The starting design was a 67-residue helical minibinder, modelled against acetolactate synthase from Opitutae and resting on it mainly through its first and fourth helices. All structures and outcomes described here were computed, and none was measured in the lab.

Target sequence: MSSEILRSPGDDAIRQFSIFADNKVGRLNDIIVLLAQHDIHILSLCTVDTTDSAIIRLIPDYWENVKALFDEHGYAYSMNEVMVVEFATEQDIRTVTCALTQTEINIHYTYPMLMRPAGKCGLVLHLEDNEMAADILTRSSIRVLTQSDLAR

Starting design: QDYLEQMKLYSLFQLLIFGGNDKELQELFEEIEKEPSEEKYREFWKRISKYTGTNYEAAIDFFLANN

Folding the sequences together gives this model.
């Protein structure tokens, strides 16, 4: 569960939390309240439902504080890096889809990042090869966000 | 306003990556393009979840509550 994370403003991979929940609604409500009490905003979330439980996927604006809170409160969770790409237009979407499909990079999953400080939309992508995808998308003039971009 | 257009862009991405050959999803997206609504988006994302394995209900609820 624990990880060692070296932090700087210029080297900020975006972190997604995956939280185990026996009671999805109750656990999500508890998390929303806890994070709000510490002025942490949830920027995106989704779930993966199983027969008798769920995994809550969550991206906060300040992940280090969330890790500390989850450790303190005994939540069962993990973290992984995700890529978030910024878009504003239909052409941006088509550029992203074209680049990813032409290079055959496997998309494990995706969901919207619906809350942004700067007002532009983000797509959350969990990919097979984040470094290759970031390179390709950046060369196509698609902005790949960092954790610092999510901060208020 | 902008939030309905933003949802359309997210939905377009999902359609192009996961559902581009699904005629029923394409027809629903065309209906969204004509007249977007929360109800149509919830149906679209519910249907796309079968391809992605992900439940988007909480994401949509959260988005709408904040816009």

On helix 1, binder Leu9, Tyr10, Leu12, Phe13, Leu16 and Ile17 covered a largely nonpolar target surface that included Phe87, Ile93, Thr97 and Leu123. In the loop before helix 4, binder Thr54 hydrogen-bonded to target Arg57, and binder Asn55 to target Thr47 and Asp49. On helix 4, binder Tyr56 bonded to the backbone of target Thr110, while binder Phe62 lay against target Ile42, Leu45 and Met115. Each new design was compared with the parent, meaning the best design up to that point.

The first design put isoleucine in place of Leu12, valine in place of Thr54, methionine in place of Ala58 and methionine in place of Phe63. Think of this set as neutral for predicted binding. Val54 gave up the hydrogen bond to target Arg57 but reached target Tyr109, and Ile12 lost target Ile93. Met58 settled against target Lys24, Leu28 and Thr47, and Met63 added target Pro112. Gains and losses may have cancelled, and the parent was kept.

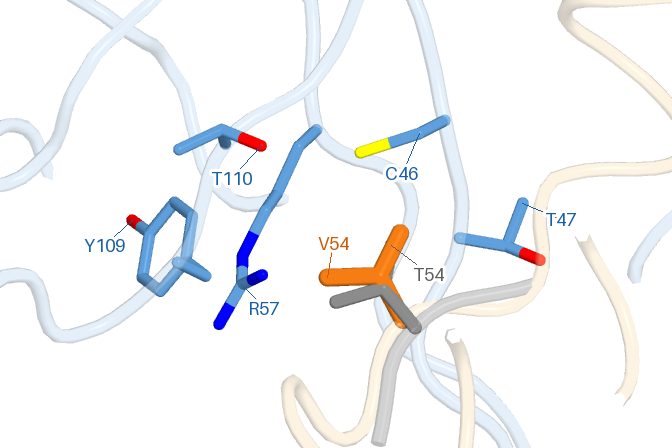
Valine (orange) in place of Thr54 (gray), with target residues in blue, including Cys46, Arg57 and Tyr109. The close-ups each come from a single predicted structure, whose polar contacts are dashed; the text follows the consensus of the predictions, so the two can differ.

For serine in place of Leu9, the model reported impaired binding. Leucine had touched target Phe87, Thr89, Glu90 and Ile93, whereas the small, polar serine reached only Phe87, probably leaving nonpolar surface uncovered. Binder Glu33 also came close to the like charge of target Glu90.

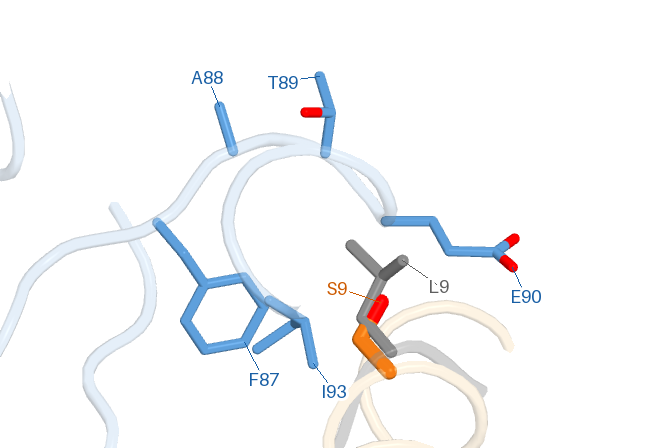
Serine in place of Leu9, beside target Phe87, Thr89, Glu90 and Ile93.

Once tryptophan stood in place of Leu16, predicted affinity was lower. The large ring kept target Thr97 and added target Ile93 and Arg94, but binder Leu12 lost its own contact with Ile93. The tryptophan may have gained its surface at a neighbour's expense.

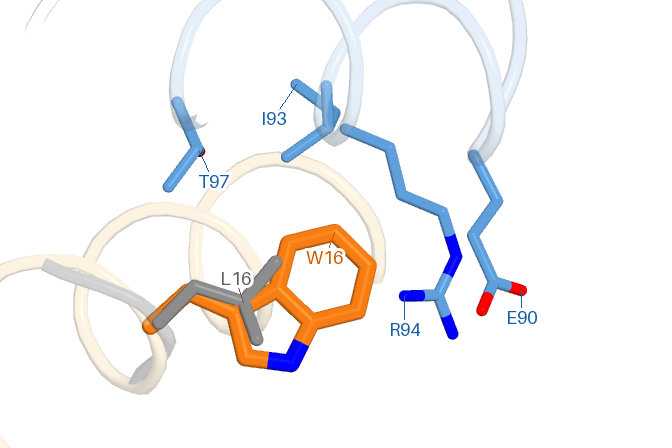
Tryptophan in place of Leu16, beside target Ile93, Arg94 and Thr97.

Arginine in place of Met7, proline in place of Leu12, isoleucine in place of Leu16 and leucine in place of Phe63 together shifted predicted binding sharply for the worse. The binder could not be placed reliably, so there were no new contacts to read. Proline lacks the backbone hydrogen a helix relies on and may have disrupted helix 1 where Leu12 had met target Glu90 and Ile93, though it was not tried alone.

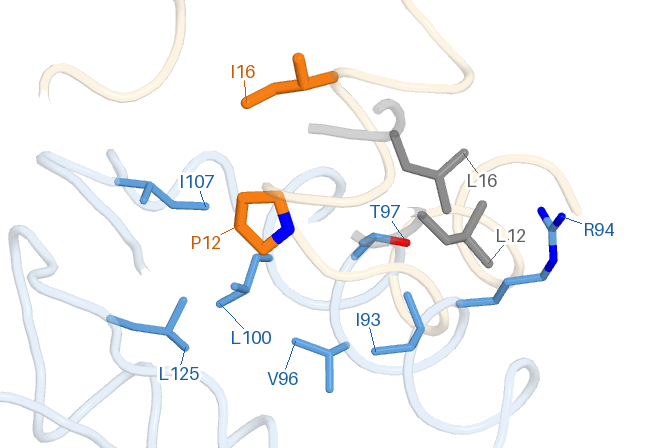
Proline in place of Leu12 and isoleucine in place of Leu16, overlaid on the parent's pose near target Ile93, Arg94 and Thr97.

The next design had alanine in place of Tyr10, phenylalanine in place of Tyr56, isoleucine in place of Ala59 and alanine in place of Phe63. It amounted to a downgrade in predicted binding. Both tyrosines' hydrogen bonds to the target backbone disappeared, at Met113 and Thr110, and Ala10 touched only target Pro112. New nonpolar contacts from Phe56 and Ile59 apparently did not compensate, although no one mutation could be blamed.

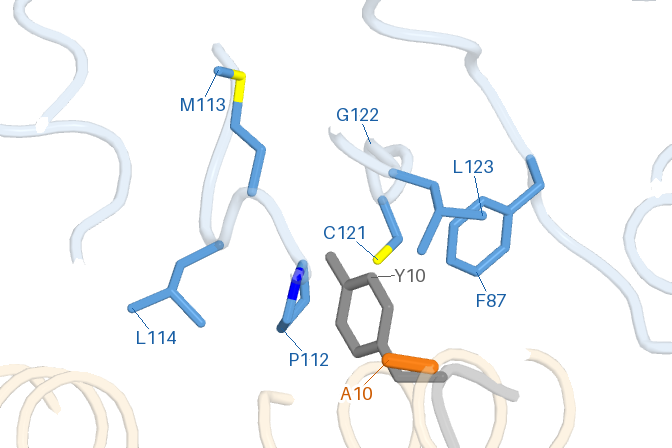
Alanine in place of Tyr10, beside target Phe87, Pro112, Met113 and Leu123.

For threonine in place of Tyr10, tryptophan in place of Phe13, aspartate in place of Ile17 and isoleucine in place of Phe62, the model returned severely impaired binding and no dependable arrangement of the complex. Phe13 had been surrounded by target residues including Ile93, Val96, Leu123 and Leu125, and Ile17 had rested on target Thr97 and Ile107. Crowding the first site or putting a charge in the second could have done the damage, as could losing the rings at 10 and 62.

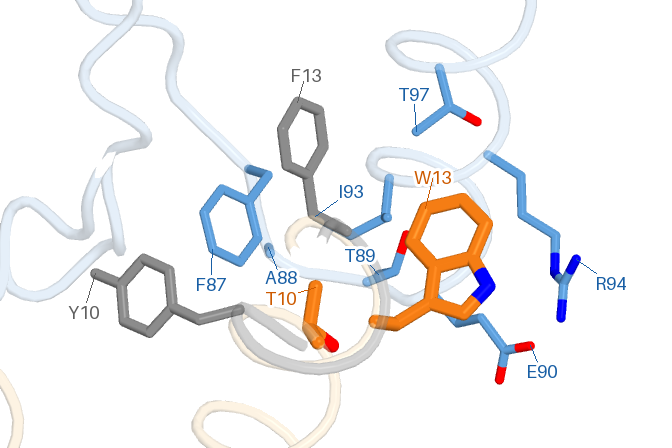
Threonine in place of Tyr10 and tryptophan in place of Phe13, overlaid on the parent's pose near target Phe87, Ile93 and Thr97.

With isoleucine in place of Leu16 as the only mutation, predicted affinity was essentially unchanged. Isoleucine, similar in size and just as nonpolar, kept target Thr97 and also reached target Arg94. The added contact brought no evident benefit, and the mutation was not carried forward.

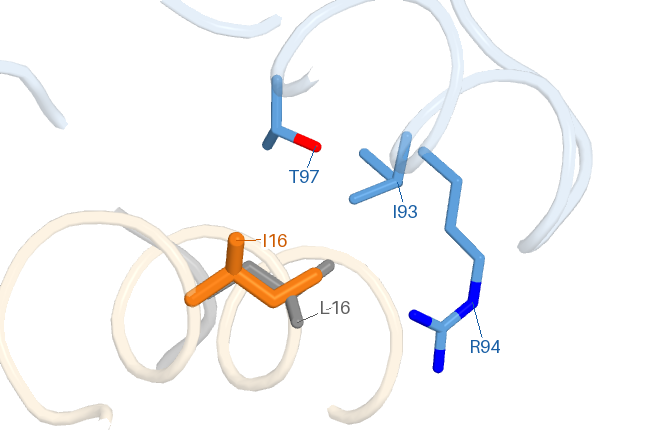
Isoleucine in place of Leu16, beside target Ile93, Arg94 and Thr97.

Putting isoleucine in place of Leu9 shifted modelled binding unfavorably. The side chain still met target Phe87, Thr89 and Ile93 but lost target Glu90, and binder Glu33 again approached that glutamate. Since serine had shown the same two effects, leucine's particular shape seemed to matter beyond its being nonpolar.

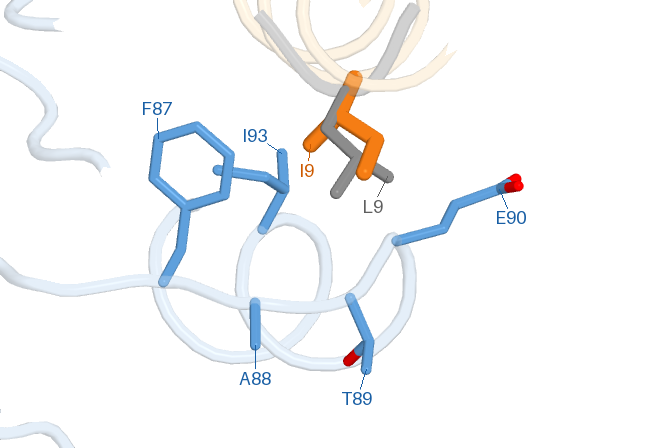
Isoleucine in place of Leu9, beside target Phe87, Thr89, Glu90 and Ile93.

Think of lysine in place of Thr54 as a major downgrade to predicted binding. Threonine had sat against target Cys46 and hydrogen-bonded to target Arg57, but with lysine the model found no trustworthy placement for the binder. A long, positive side chain next to that arginine was plausibly both repelled and cramped.

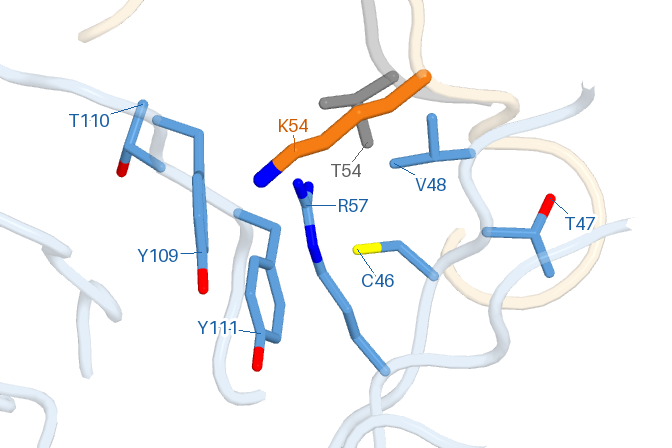
Lysine in place of Thr54, overlaid on the parent's pose near target Cys46, Arg57 and Tyr109.

For lysine in place of Glu31, the model showed binding more or less unaltered. This position on helix 2 made no lasting contact with the target before or after, which probably explained why reversing its charge mattered so little. The starting design remained the parent.

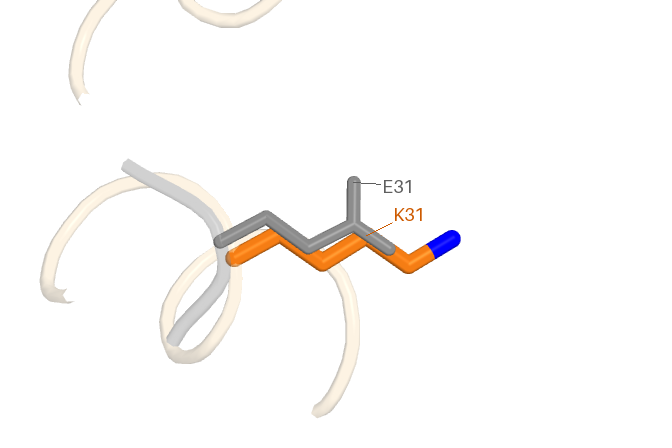
Lysine in place of Glu31, with no target residue near enough to be drawn.

Once glycine was in place of Ala59, predicted affinity was higher. Alanine, on helix 4, had only grazed target Leu45 and Leu114, and glycine just brushed Leu45. These contacts did not explain the gain. The design became the new parent.

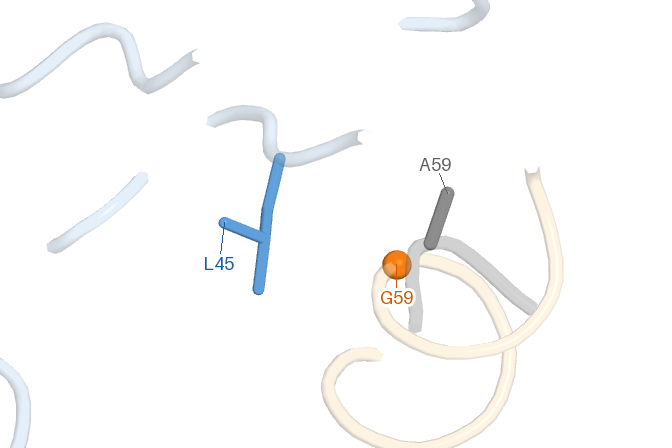
Glycine in place of Ala59, beside target Leu45.

In that parent, serine in place of Asp2, glycine in place of Leu16, methionine in place of Ile17 and alanine in place of Gly59 moved predicted binding the unfavorable way. Gly16 no longer reached target Thr97, Met17 missed target Ile107, and binder Tyr10 lost its bond to the backbone of target Met113. A new salt bridge from binder Lys8 to target Glu90 was among the gains that failed to offset this. Thinner packing along helix 1 and the return of Ala59 may both have contributed.

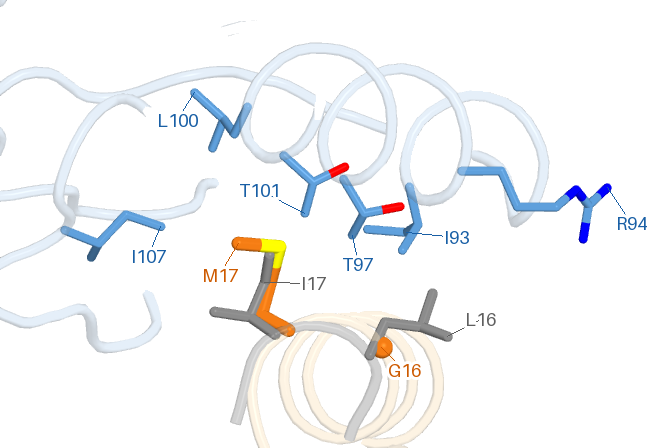
Methionine in place of Ile17 and glycine in place of Leu16, near target Thr97, Leu100 and Ile107.

Serine in place of Gly59 counted as an upgrade to predicted binding. Where glycine had hardly met target Leu45, serine hydrogen-bonded to its backbone, something neither glycine nor alanine has a side chain to do. Binder Tyr10 also rearranged, leaving target Phe87, Met113 and Leu114 and forming hydrogen bonds with target Thr110 and the backbone of target Tyr111. Either change could have supplied the gain, and Ser59 was carried forward.

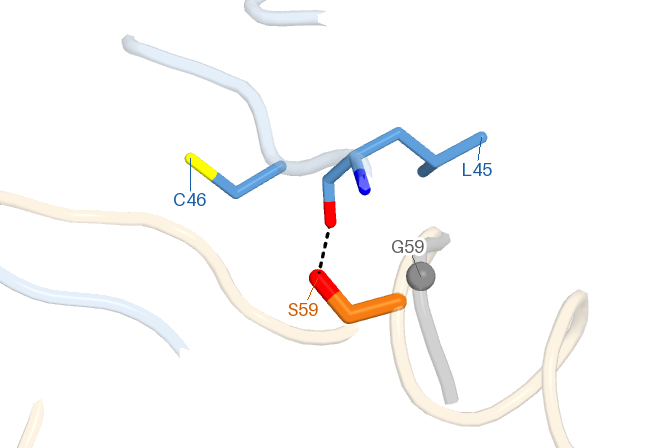
Serine in place of Gly59, beside target Leu45 and Cys46.

For leucine in place of Gln14, methionine in place of Ile17, isoleucine in place of Thr54 and tyrosine in place of Phe62, the model reported improved binding. Ile54 stayed on target Cys46 and exchanged the bond to target Arg57 for contact with target Tyr109. Met17 and Tyr62 kept their predecessors' partners, Leu14 lightly touched target Thr110, and binder Phe18 gained target Ile107. Broader nonpolar contact may have helped, but valine had made the same exchange at 54 in a design that was no better, and no mutation here was isolated. All four passed into the new parent.

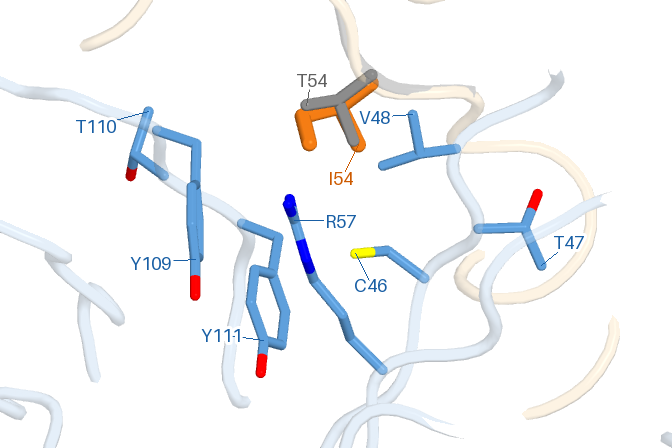
Isoleucine in place of Thr54, beside target Cys46, Arg57 and Tyr109.

With valine in place of Tyr10, computed affinity fell. Valine made nonpolar contact with target Phe87, Pro112 and Leu123 but could not reproduce the hydrogen bonds to target Thr110 and Tyr111. This suggested that the site rewarded tyrosine's reach and hydroxyl group.

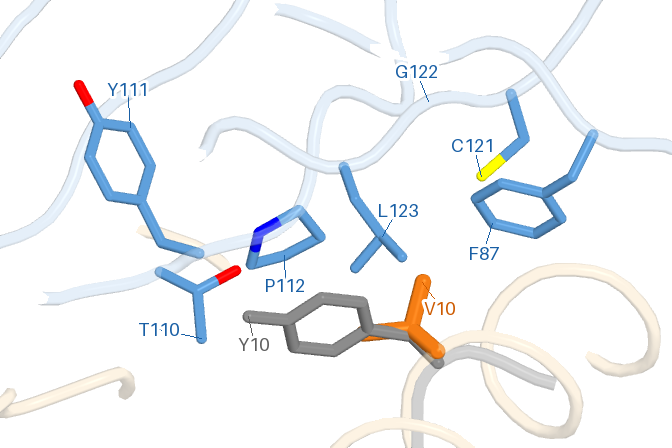
Valine in place of Tyr10, beside target Phe87, Thr110, Tyr111 and Pro112.

Arginine in place of Tyr10, isoleucine in place of Leu16, tryptophan in place of Phe63 and tyrosine in place of Asn67 shifted predicted binding steeply downward. The binder's position became too uncertain to assign contacts. Isoleucine at 16 had been tolerated in an earlier parent, so likelier causes were a charge in Tyr10's largely nonpolar site or extra bulk where Phe63 had met target Leu114 and Met115.

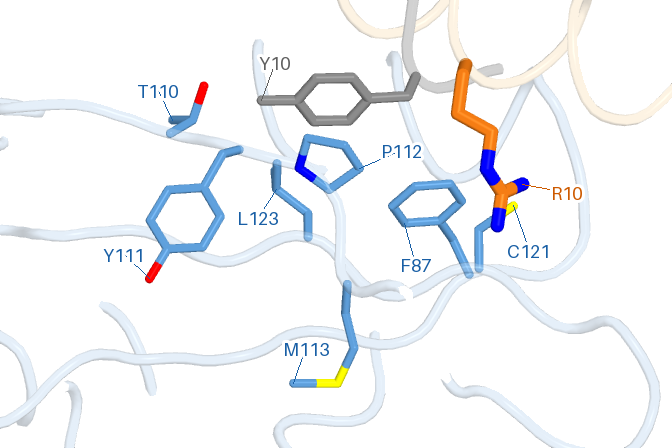
Arginine in place of Tyr10, overlaid on the parent's pose near target Thr110, Tyr111, Pro112 and Leu123.

Think of phenylalanine in place of Leu14 as a downgrade to predicted binding. Leucine had scarcely reached the target, whereas the ring lay against target Thr110, Tyr111, Pro112 and Leu123. Those had been the partners of binder Tyr10, which lost its hydrogen bonds there and returned to target Phe87 and Met113. As with tryptophan at 16, a larger residue appeared to displace a useful neighbour.

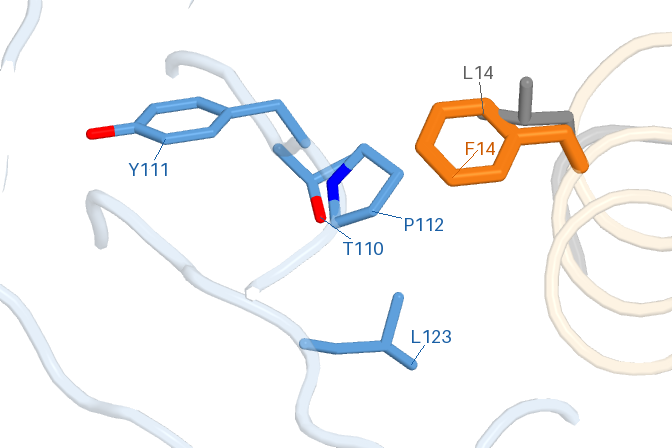
Phenylalanine in place of Leu14, beside target Thr110, Tyr111, Pro112 and Leu123.

The best design overall carried Leu14, Met17, Ile54, Ser59 and Tyr62. It was predicted to bind far better than the starting design, and its interface was modelled with confidence.

Final design: QDYLEQMKLYSLFLLLMFGGNDKELQELFEEIEKEPSEEKYREFWKRISKYTGINYEASIDYFLANN

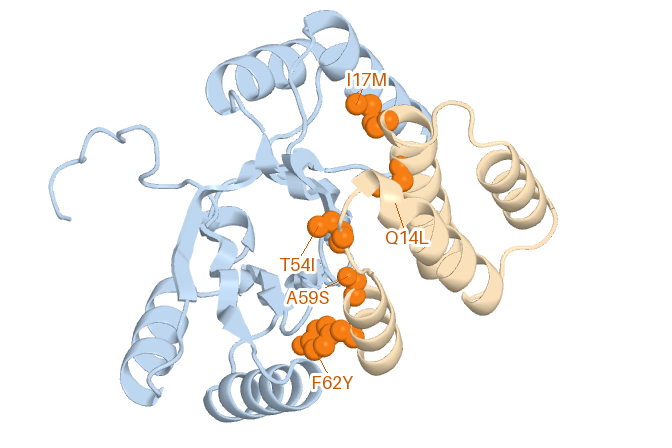
The final complex, with the target pale blue, the binder pale orange and side chains that differ from the start as orange spheres.

Taken together, the predictions favored a nonpolar face on helix 1 over the target surface around Phe87, Ile93, Thr97 and Leu123. On the binder, that meant leucine at 9, tyrosine with its hydrogen bonds at 10, and leucine or isoleucine at 16. Leu12 and Phe13 stayed in every parent and position 17 held isoleucine or methionine, though none of these was varied alone. Along the target strand from Leu45 to Asp49, the predictions favored binder serine at 59, able to bond to the backbone, and an uncharged, branched residue such as threonine or isoleucine at 54. The best design also kept the hydrogen bonds of its Asn55 and Tyr56 and aromatic rings at 62 and 63.

The predictions argued against lysine at binder position 54 beside target Arg57, smaller side chains at 9 or 10, and large rings at 14 or 16 that competed with well-placed neighbours. Proline within helix 1 and charges at 10 or 17 also looked worth avoiding, although that evidence came only from combined mutations.